# A minibinder against a DUF3846 domain-containing protein

A surface that mixes hydrocarbon, charge and exposed backbone poses a chemical problem: a partner must cover the nonpolar groups without stranding polar ones away from water. The helices and loops of this site, on a DUF3846 domain-containing protein from Alphaproteobacteria, present all three.

Target sequence: MGDRVSVTITIGGILAAARTDDFVAVVQAARLTTEWDGEPFDNTQFPDDGPLRLYAQGVRNGEIPDVEDFCCANDLPFVRWSGGASGAFAPEIVIWTGQGERHSFGADEDGAIVMSADEARDLGSYEAISKHFQDGTYEPPAFQVAS

Starting minibinder: MTKEEQREIDKKAKRAFLKALKEKKKELGLKKPEEIPSATFEELMKLLKDAGMKLISRKQYEEIFEKAFAN

Predicted starting complex, target first:
């Protein structure tokens, strides 16, 4: 069976007003809230400043694919962290910058990026490893709802 | 294996890596880490893997290279 772990996701960009009801529904279905164990998400909780930060506990395999897919389809960059389950999977950070493919980074339980010696060897240079670590510090822009 | 045993492995691996890195720096006349040839870099990463270090944090990576090249 799947292991249940904590997930956070930070979302930025401009959500079309016409998509707001669908966004709220997708976030609610994933049981993401604006604080740990918080009230169900609704349209009164969009941030006044900065990106939208969302939290969930007990997420099967740390996966929130409907939210991430919605973000990619609606040009909403994000950073997702998921905790690890010993013997099953490691903590992970997934980043989508608003273009291209999603990028996965190994993480620890504190959300810091780590890499294996094999990953470091495959990157092949001091600069490539430094860039990998720098890329993992991506922060989404402010979240806004457009008219 | 316990988290404490892994920490000891990591500590020894980092020490061996730093020593090997300093030796290559001297042997090849390197002034900065960007000058490390790719074949040498592969040898150094293999040393970490063979010593049993599983994961490298950004902090550990930066500290090792800063220490090796700071003189």
């Amino acid at each position: 069976m799947g292991d249940r772990v904590s997930v956070t996701i930070t979302i930025g960009g401009i959500l079309a007003a016409a998509r707001t009801d669908d966004f709220v529904a997708v976030v609610q279905a994933a049981r993401l809230t604006t604080e740990w164990d918080g009230e169900p998400f609704d349209n009164t909780q969009f941030p006044d400043d900065g990106p939208l930060r969302l939290y969930a506990q007990g997420v099967r395999n740390g996966e929130i694919p409907d939210v991430e897919d919605f973000c990619c389809a609606n040009d909403l960059p994000f950073v997702r962290w998921s905790g690890g389950a010993s013997g099953a999977f490691a903590p992970e950070i997934v980043i989508w910058t608003g273009q291209g493919e999603r990028h996965s980074f190994g993480a620890d339980e504190d959300g810091a990026i780590v890499m294996s010696a094999d990953e470091a060897r495959d990157l092949g240079s001091y600069e490539a490893i430094s860039k990998h670590f720098q890329d993992g510090t991506y922060e989404p822009p402010a979240f806004q709802v457009a008219s | 294996m316990t988290k404490e045993e892994q920490r000891e492995i990591d500590k020894k691996a980092k020490r061996a890596f730093l020593k090997a890195l300093k030796e290559k720096k001297k042997e090849l006349g390197l002034k900065k880490p960007e000058e490390i040839p790719s074949a040498t870099f592969e040898e150094l990463m293999k040393l970490l893997k063979d010593a049993g270090m599983k994961l490298i944090s950004r902090k550990q990576y930066e500290e090792i290279f800063e220490k090796a090249f700071a003189n």

All structures and effects described here are computed, not measured, and each effect reflects how a predictive model rates the interface. Every variant is compared with its parent, the best design so far. The binder has 71 residues, so any residue numbered above 100 belongs to the target.

## Helix 2 and its neighbors

The first variant combines M45Q, K49R and K54L. In the parent, M45 rests against target A120 and R121, K49 forms a salt bridge with D118, and K54 only grazes the target. The variant ranks worse and is dropped. R49 keeps the salt bridge and L54 stays peripheral, but Q45 loses R121. A polar amide may suit that spot poorly, although its effect is not isolated.

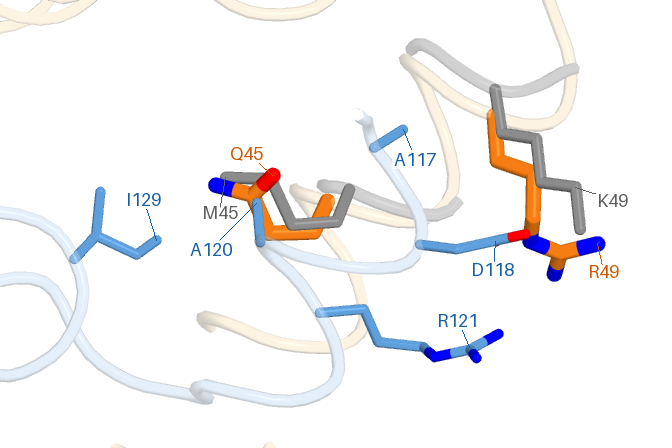
K49R and M45Q beside target D118, A120 and R121, with old side chains in gray, new ones in orange and target residues in blue. In every panel, a dashed line is a polar contact in that particular model; a bond that most other predictions lack is treated as absent in the text.

F41L, I56V and R58I come next. F41 covers G124, S125, Y126 and I129; I56 makes a backbone hydrogen bond with M115; R58 touches F133 and hydrogen-bonds to Q134. The set is computed to be unfavorable. L41 retains only S125, V56 keeps the backbone bond, and I58 trades the Q134 bond for a backbone bond to I113. Reduced packing is a possible cause, but no single change can be blamed.

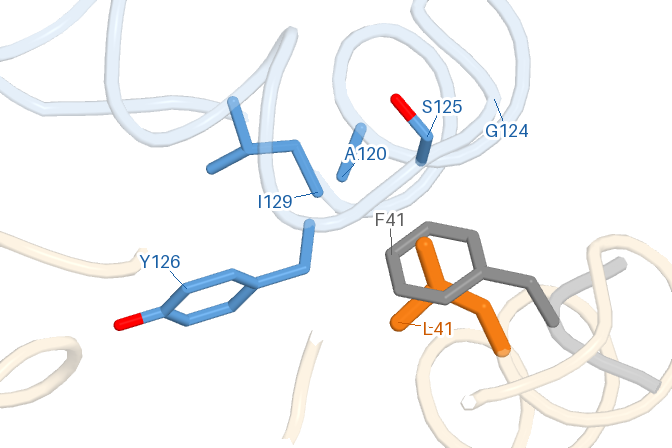
F41L near target G124, S125, Y126 and I129.

K46Q alters a residue with no lasting target contact. The ranking is essentially unchanged, and the parent stays. Hydrogen bonds appear from Q46 to R121 and from Y61 to S130, but they may merely replace bonds to water.

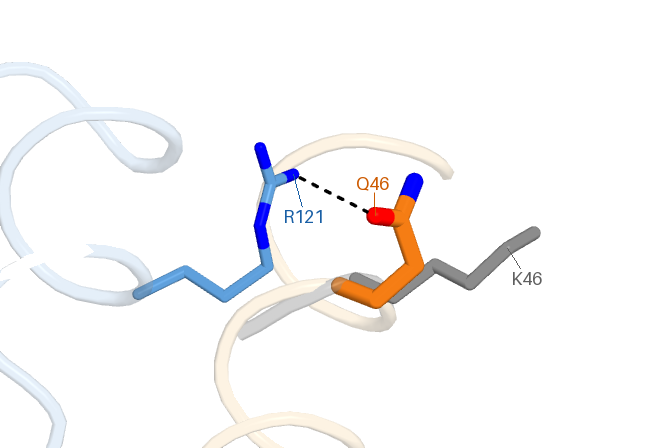
K46Q beside target R121.

Another variant carries P33F, M45I, Y61M and F65P. P33, Y61 and F65 surround target Y126, with Y61 also bonding to its backbone and touching I129 and F133, while M45 meets A120 and R121. This variant comes out far behind in the prediction. The packing partners all persist, so contacts do not explain the loss. Proline, which lacks a backbone NH, may disturb helix 3 at position 65.

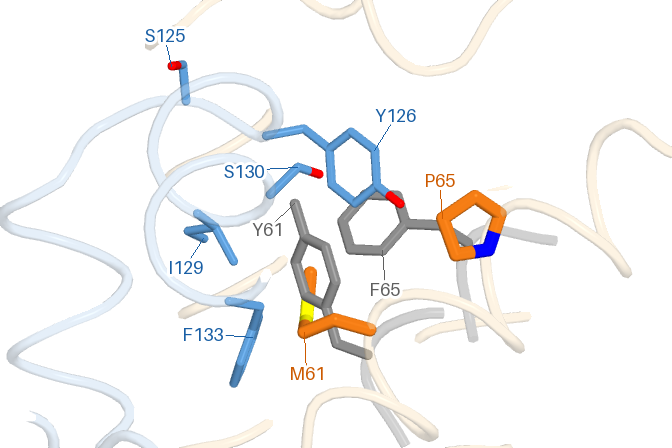
Y61M and F65P near target Y126, I129 and F133.

## The loop beside M115 and the flanking helices

I56F changes the loop residue whose backbone pairs with target M115 but whose side chain makes no steady contact. The variant is predicted to bind more tightly and becomes the parent. F56 preserves the backbone bond and settles against M115, A120 and F133. The larger ring probably fills nonpolar space that isoleucine leaves open.

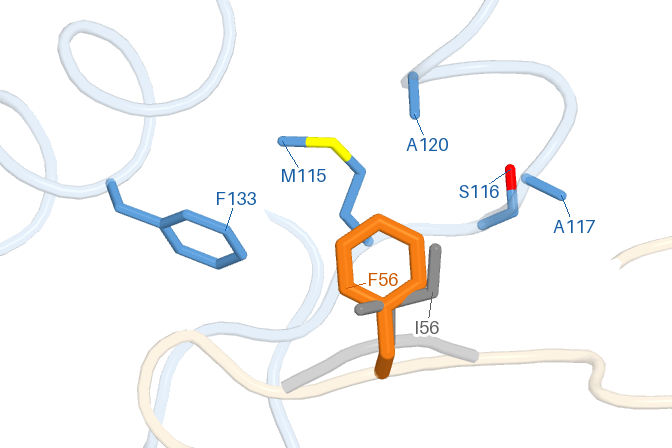
I56F among target M115, A120 and F133.

F41Y, F56L and Y61G alter three aromatic residues: F41 over G124 to Y126 and I129, F56 in its new seat, and Y61 against Y126, I129 and F133. The result ranks worse. Y41 shifts toward R121 and bonds to the A120 backbone, L56 keeps only M115, and G61 loses steady contact. The shrinking cover over F133 and Y126 plausibly outweighs the new hydrogen bond.

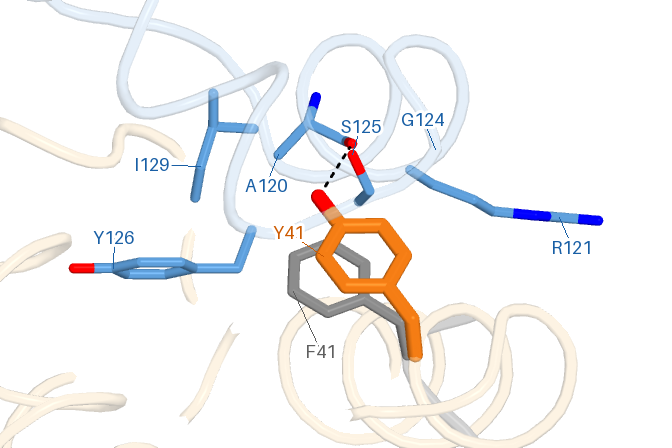
F41Y near target A120, R121, G124 and Y126.

S38N replaces a helix 2 serine that just brushes G124. The prediction stays about level, and the change is not kept. N38 skims G124 and S125, apparently too lightly to matter.

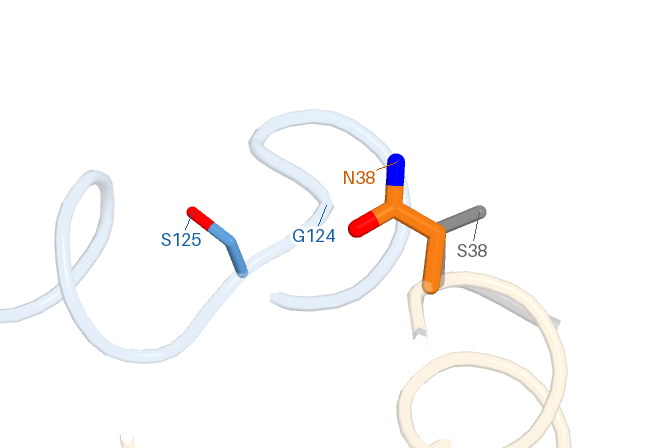
S38N beside target G124 and S125.

F41L returns, now with M45L and R58M. The parent has F41 spread over the patch around Y126, M45 on A120 and R121, and R58 at F133 and Q134. The combination is computed to be favorable, and all three changes carry forward. L41 again touches only S125, L45 keeps its partners, and M58 lies along F133 and T137; L55 also gains M115. Because F41L appears in a losing variant too, the benefit may come from helix-friendly leucine at 45 or uncharged, flexible methionine at 58.

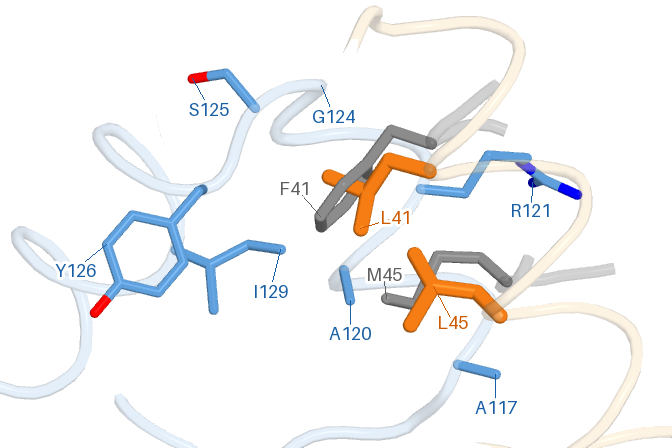
F41L and M45L near target A120, R121, S125 and Y126.

## Helix 3 and the aromatic face of the target

The next changes are E23A, S38N, Y61F and F65M. E23 has no stable partner on the target, S38 now bonds to the G124 backbone, and F65 touches Y126. Y61 still lies against Y126, I129 and F133, but without its earlier hydrogen bond. The variant comes out ahead in the prediction and becomes the parent. A23 stays out of contact, F61 and M65 keep the same partners, N38 meets S125, and L41 gains Y126. Removing an unpaired hydroxyl at 61 may make burial cheaper, though the credit cannot be divided.

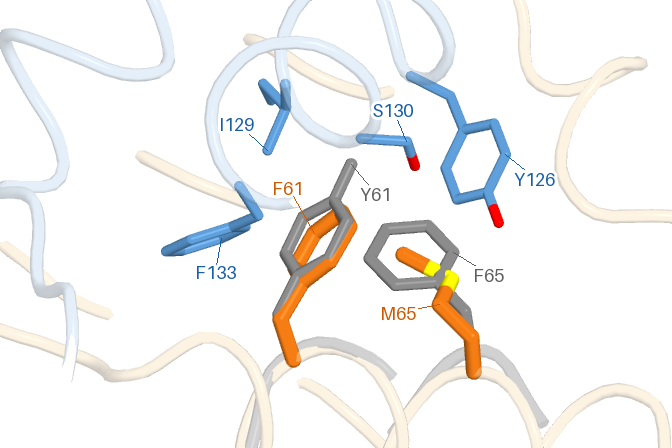
Y61F and F65M beside target Y126, I129, S130 and F133.

E34K, L48Y and M58W follow. E34 contacts Y126 and E127, L48 scarcely reaches A117, and M58 adds a backbone bond with I113 to its hold on F133 and T137. The variant is predicted to bind more weakly. K34 loses E127 despite their opposite charges, and Y48 remains marginal. W58 stays on F133 but exchanges I113 and T137 for S130 and Q134, suggesting that its bulk displaces the start of helix 3.

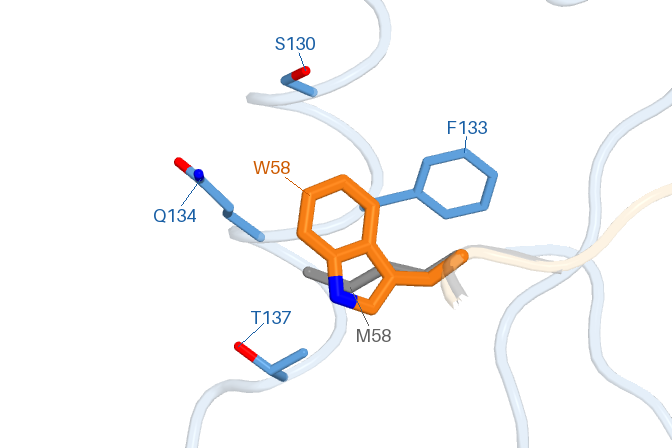
M58W near target S130, F133, Q134 and T137.

P33I, E34T, K49N and M58I span the interface, from P33 and E34 on Y126 to K49 on D118 and M58 at I113, F133 and T137. This set ranks far worse. I33 still touches Y126, but T34 nearly lets go, the salt bridge disappears, and I58 retains only F133. F61 also loses F133 and M65 loses Y126, which suggests a general loosening.

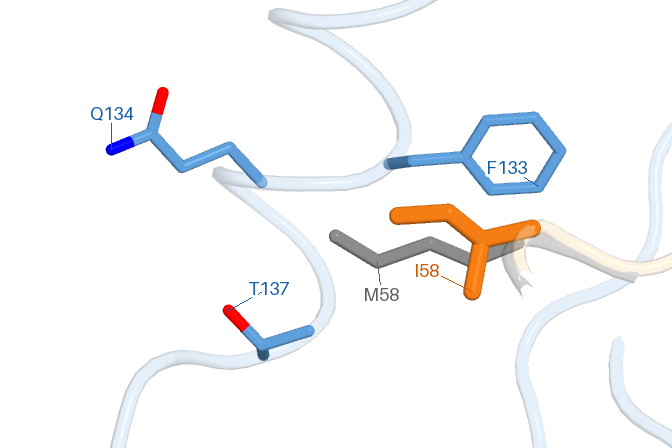
M58I beside target F133, Q134 and T137.

L45E, K54L, F61Y and M65R replace L45 on A120 and R121, the peripheral K54, F61 on Y126, I129 and F133, and M65 on Y126. They are computed to be strongly unfavorable. The binder can no longer be placed reliably, so new contacts cannot be read. Putting charges at two packing positions, 45 and 65, is a plausible cause.

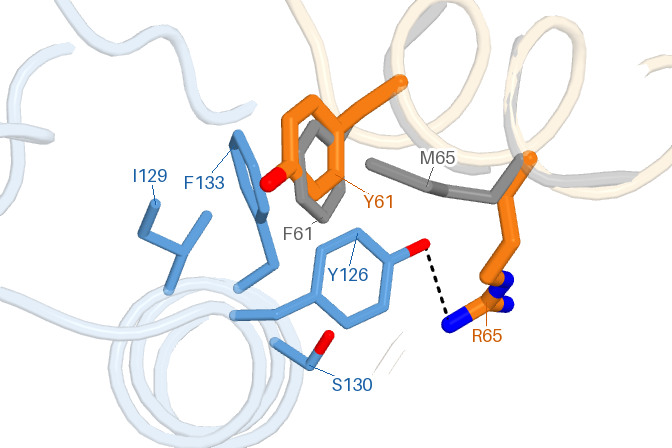
F61Y and M65R with target Y126, I129, S130 and F133.

## The charged edge and the adjoining nonpolar patch

E42S shortens a glutamate that leans on target R121. The variant ranks about the same, and E42 stays. S42 hydrogen-bonds to R121, and K46 comes into contact with it too. As with K46Q, a new bond to this arginine seems to offer little net gain.

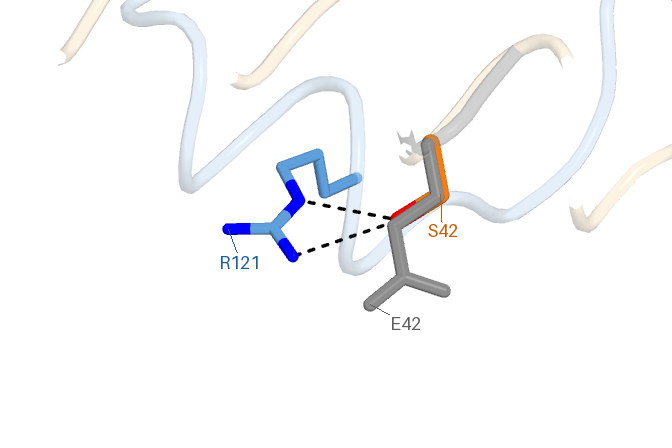
E42S beside target R121.

P33V, K49H, K54L and F61K involve the proline on Y126, the salt bridge to D118, a lysine at the fringe, and the ring against Y126, I129 and F133. The variant is predicted to bind much more weakly. The binder shifts, losing the salt bridge and the contacts of E34, while V33 and L54 keep their neighbors. K61 hydrogen-bonds to Y126 but leaves I129. Both the missing ion pair and a charge on nonpolar surface may contribute.

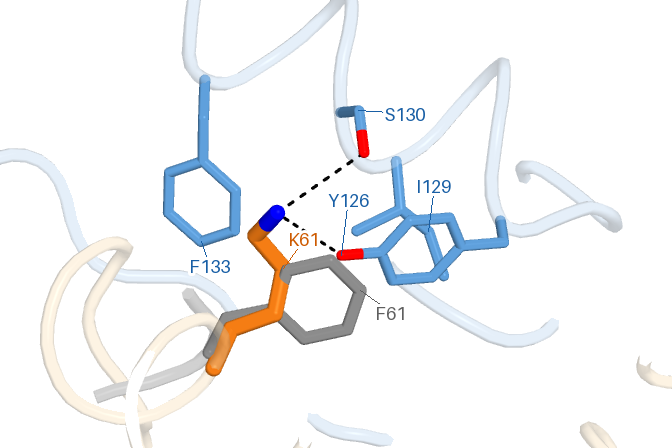
F61K near target Y126, I129 and F133.

L45A, F56K and S57T act around target A120, which L45 and F56 both touch. F56 also meets M115, S116 and F133, whereas S57 makes only glancing contact. The variant falls far behind in the prediction, with no dependable bound arrangement. The likely cost is a smaller side chain at 45 together with a charge where the ring sat.

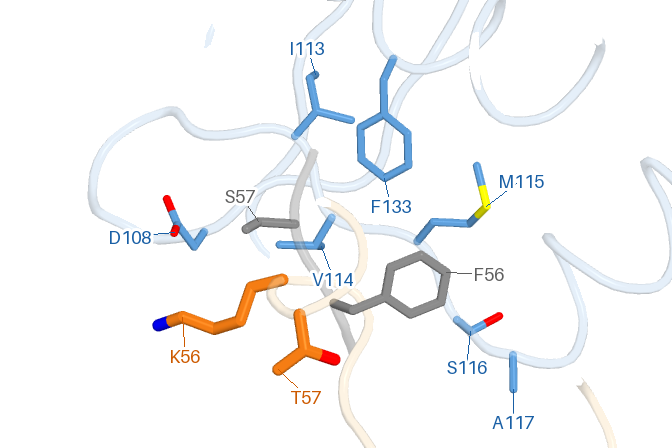
F56K and S57T with target I113, V114, M115 and F133.

L45G removes the side chain lying on A120 and R121. The change is computed to be unfavorable. G45 only brushes A117, and farther away L55 loses M115 and M58 its backbone bond to I113. Leucine thus appears to help seat the neighboring loop, and glycine may also weaken helix 2.

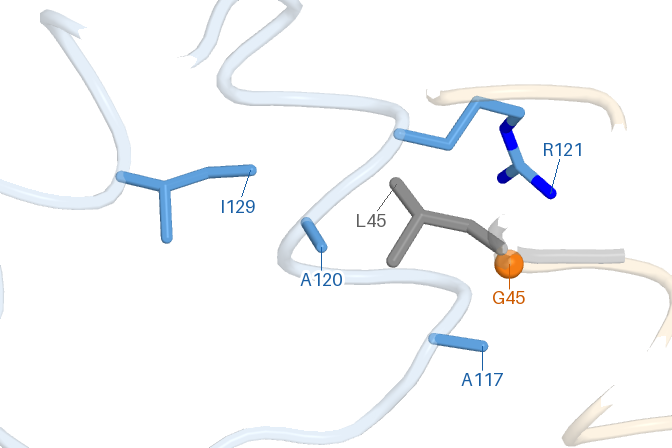
L45G near target A117, A120, R121 and I129.

## The interface as a whole

The best design carries E23A, S38N, F41L, M45L, I56F, R58M, Y61F and F65M. It ranks far better than the start, and its interface is predicted with confidence.

Final sequence: MTKEEQREIDKKAKRAFLKALKAKKKELGLKKPEEIPNATLEELLKLLKDAGMKLFSMKQFEEIMEKAFAN

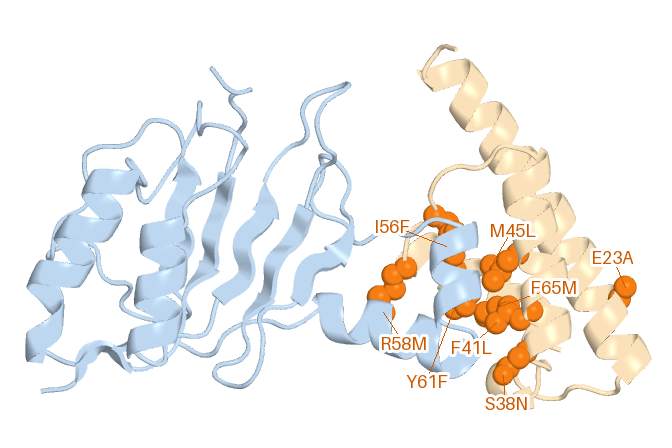
The final complex, with the target in pale blue, the binder in pale orange and side chains that differ from the start as orange spheres.

The predictions favor nonpolar cover over target M115, A120, Y126, I129 and F133, anchored by backbone hydrogen bonds to M115 and I113. Single changes give the clearest support to phenylalanine at binder position 56 and, against glycine, to leucine at 45. Combined changes suggest phenylalanine at 61 and flexible methionine at 58 and 65, along with keeping P33 and E34 on Y126 and K49 paired with D118.

The predictions disfavor variants that put charge at 45, 56, 61 or 65, strip the side chain from 45 or 61, place proline at 65, or use isoleucine or tryptophan at 58, though most of these changes are seen only in combination. Extra hydrogen bonds to R121 bring no clear computed benefit.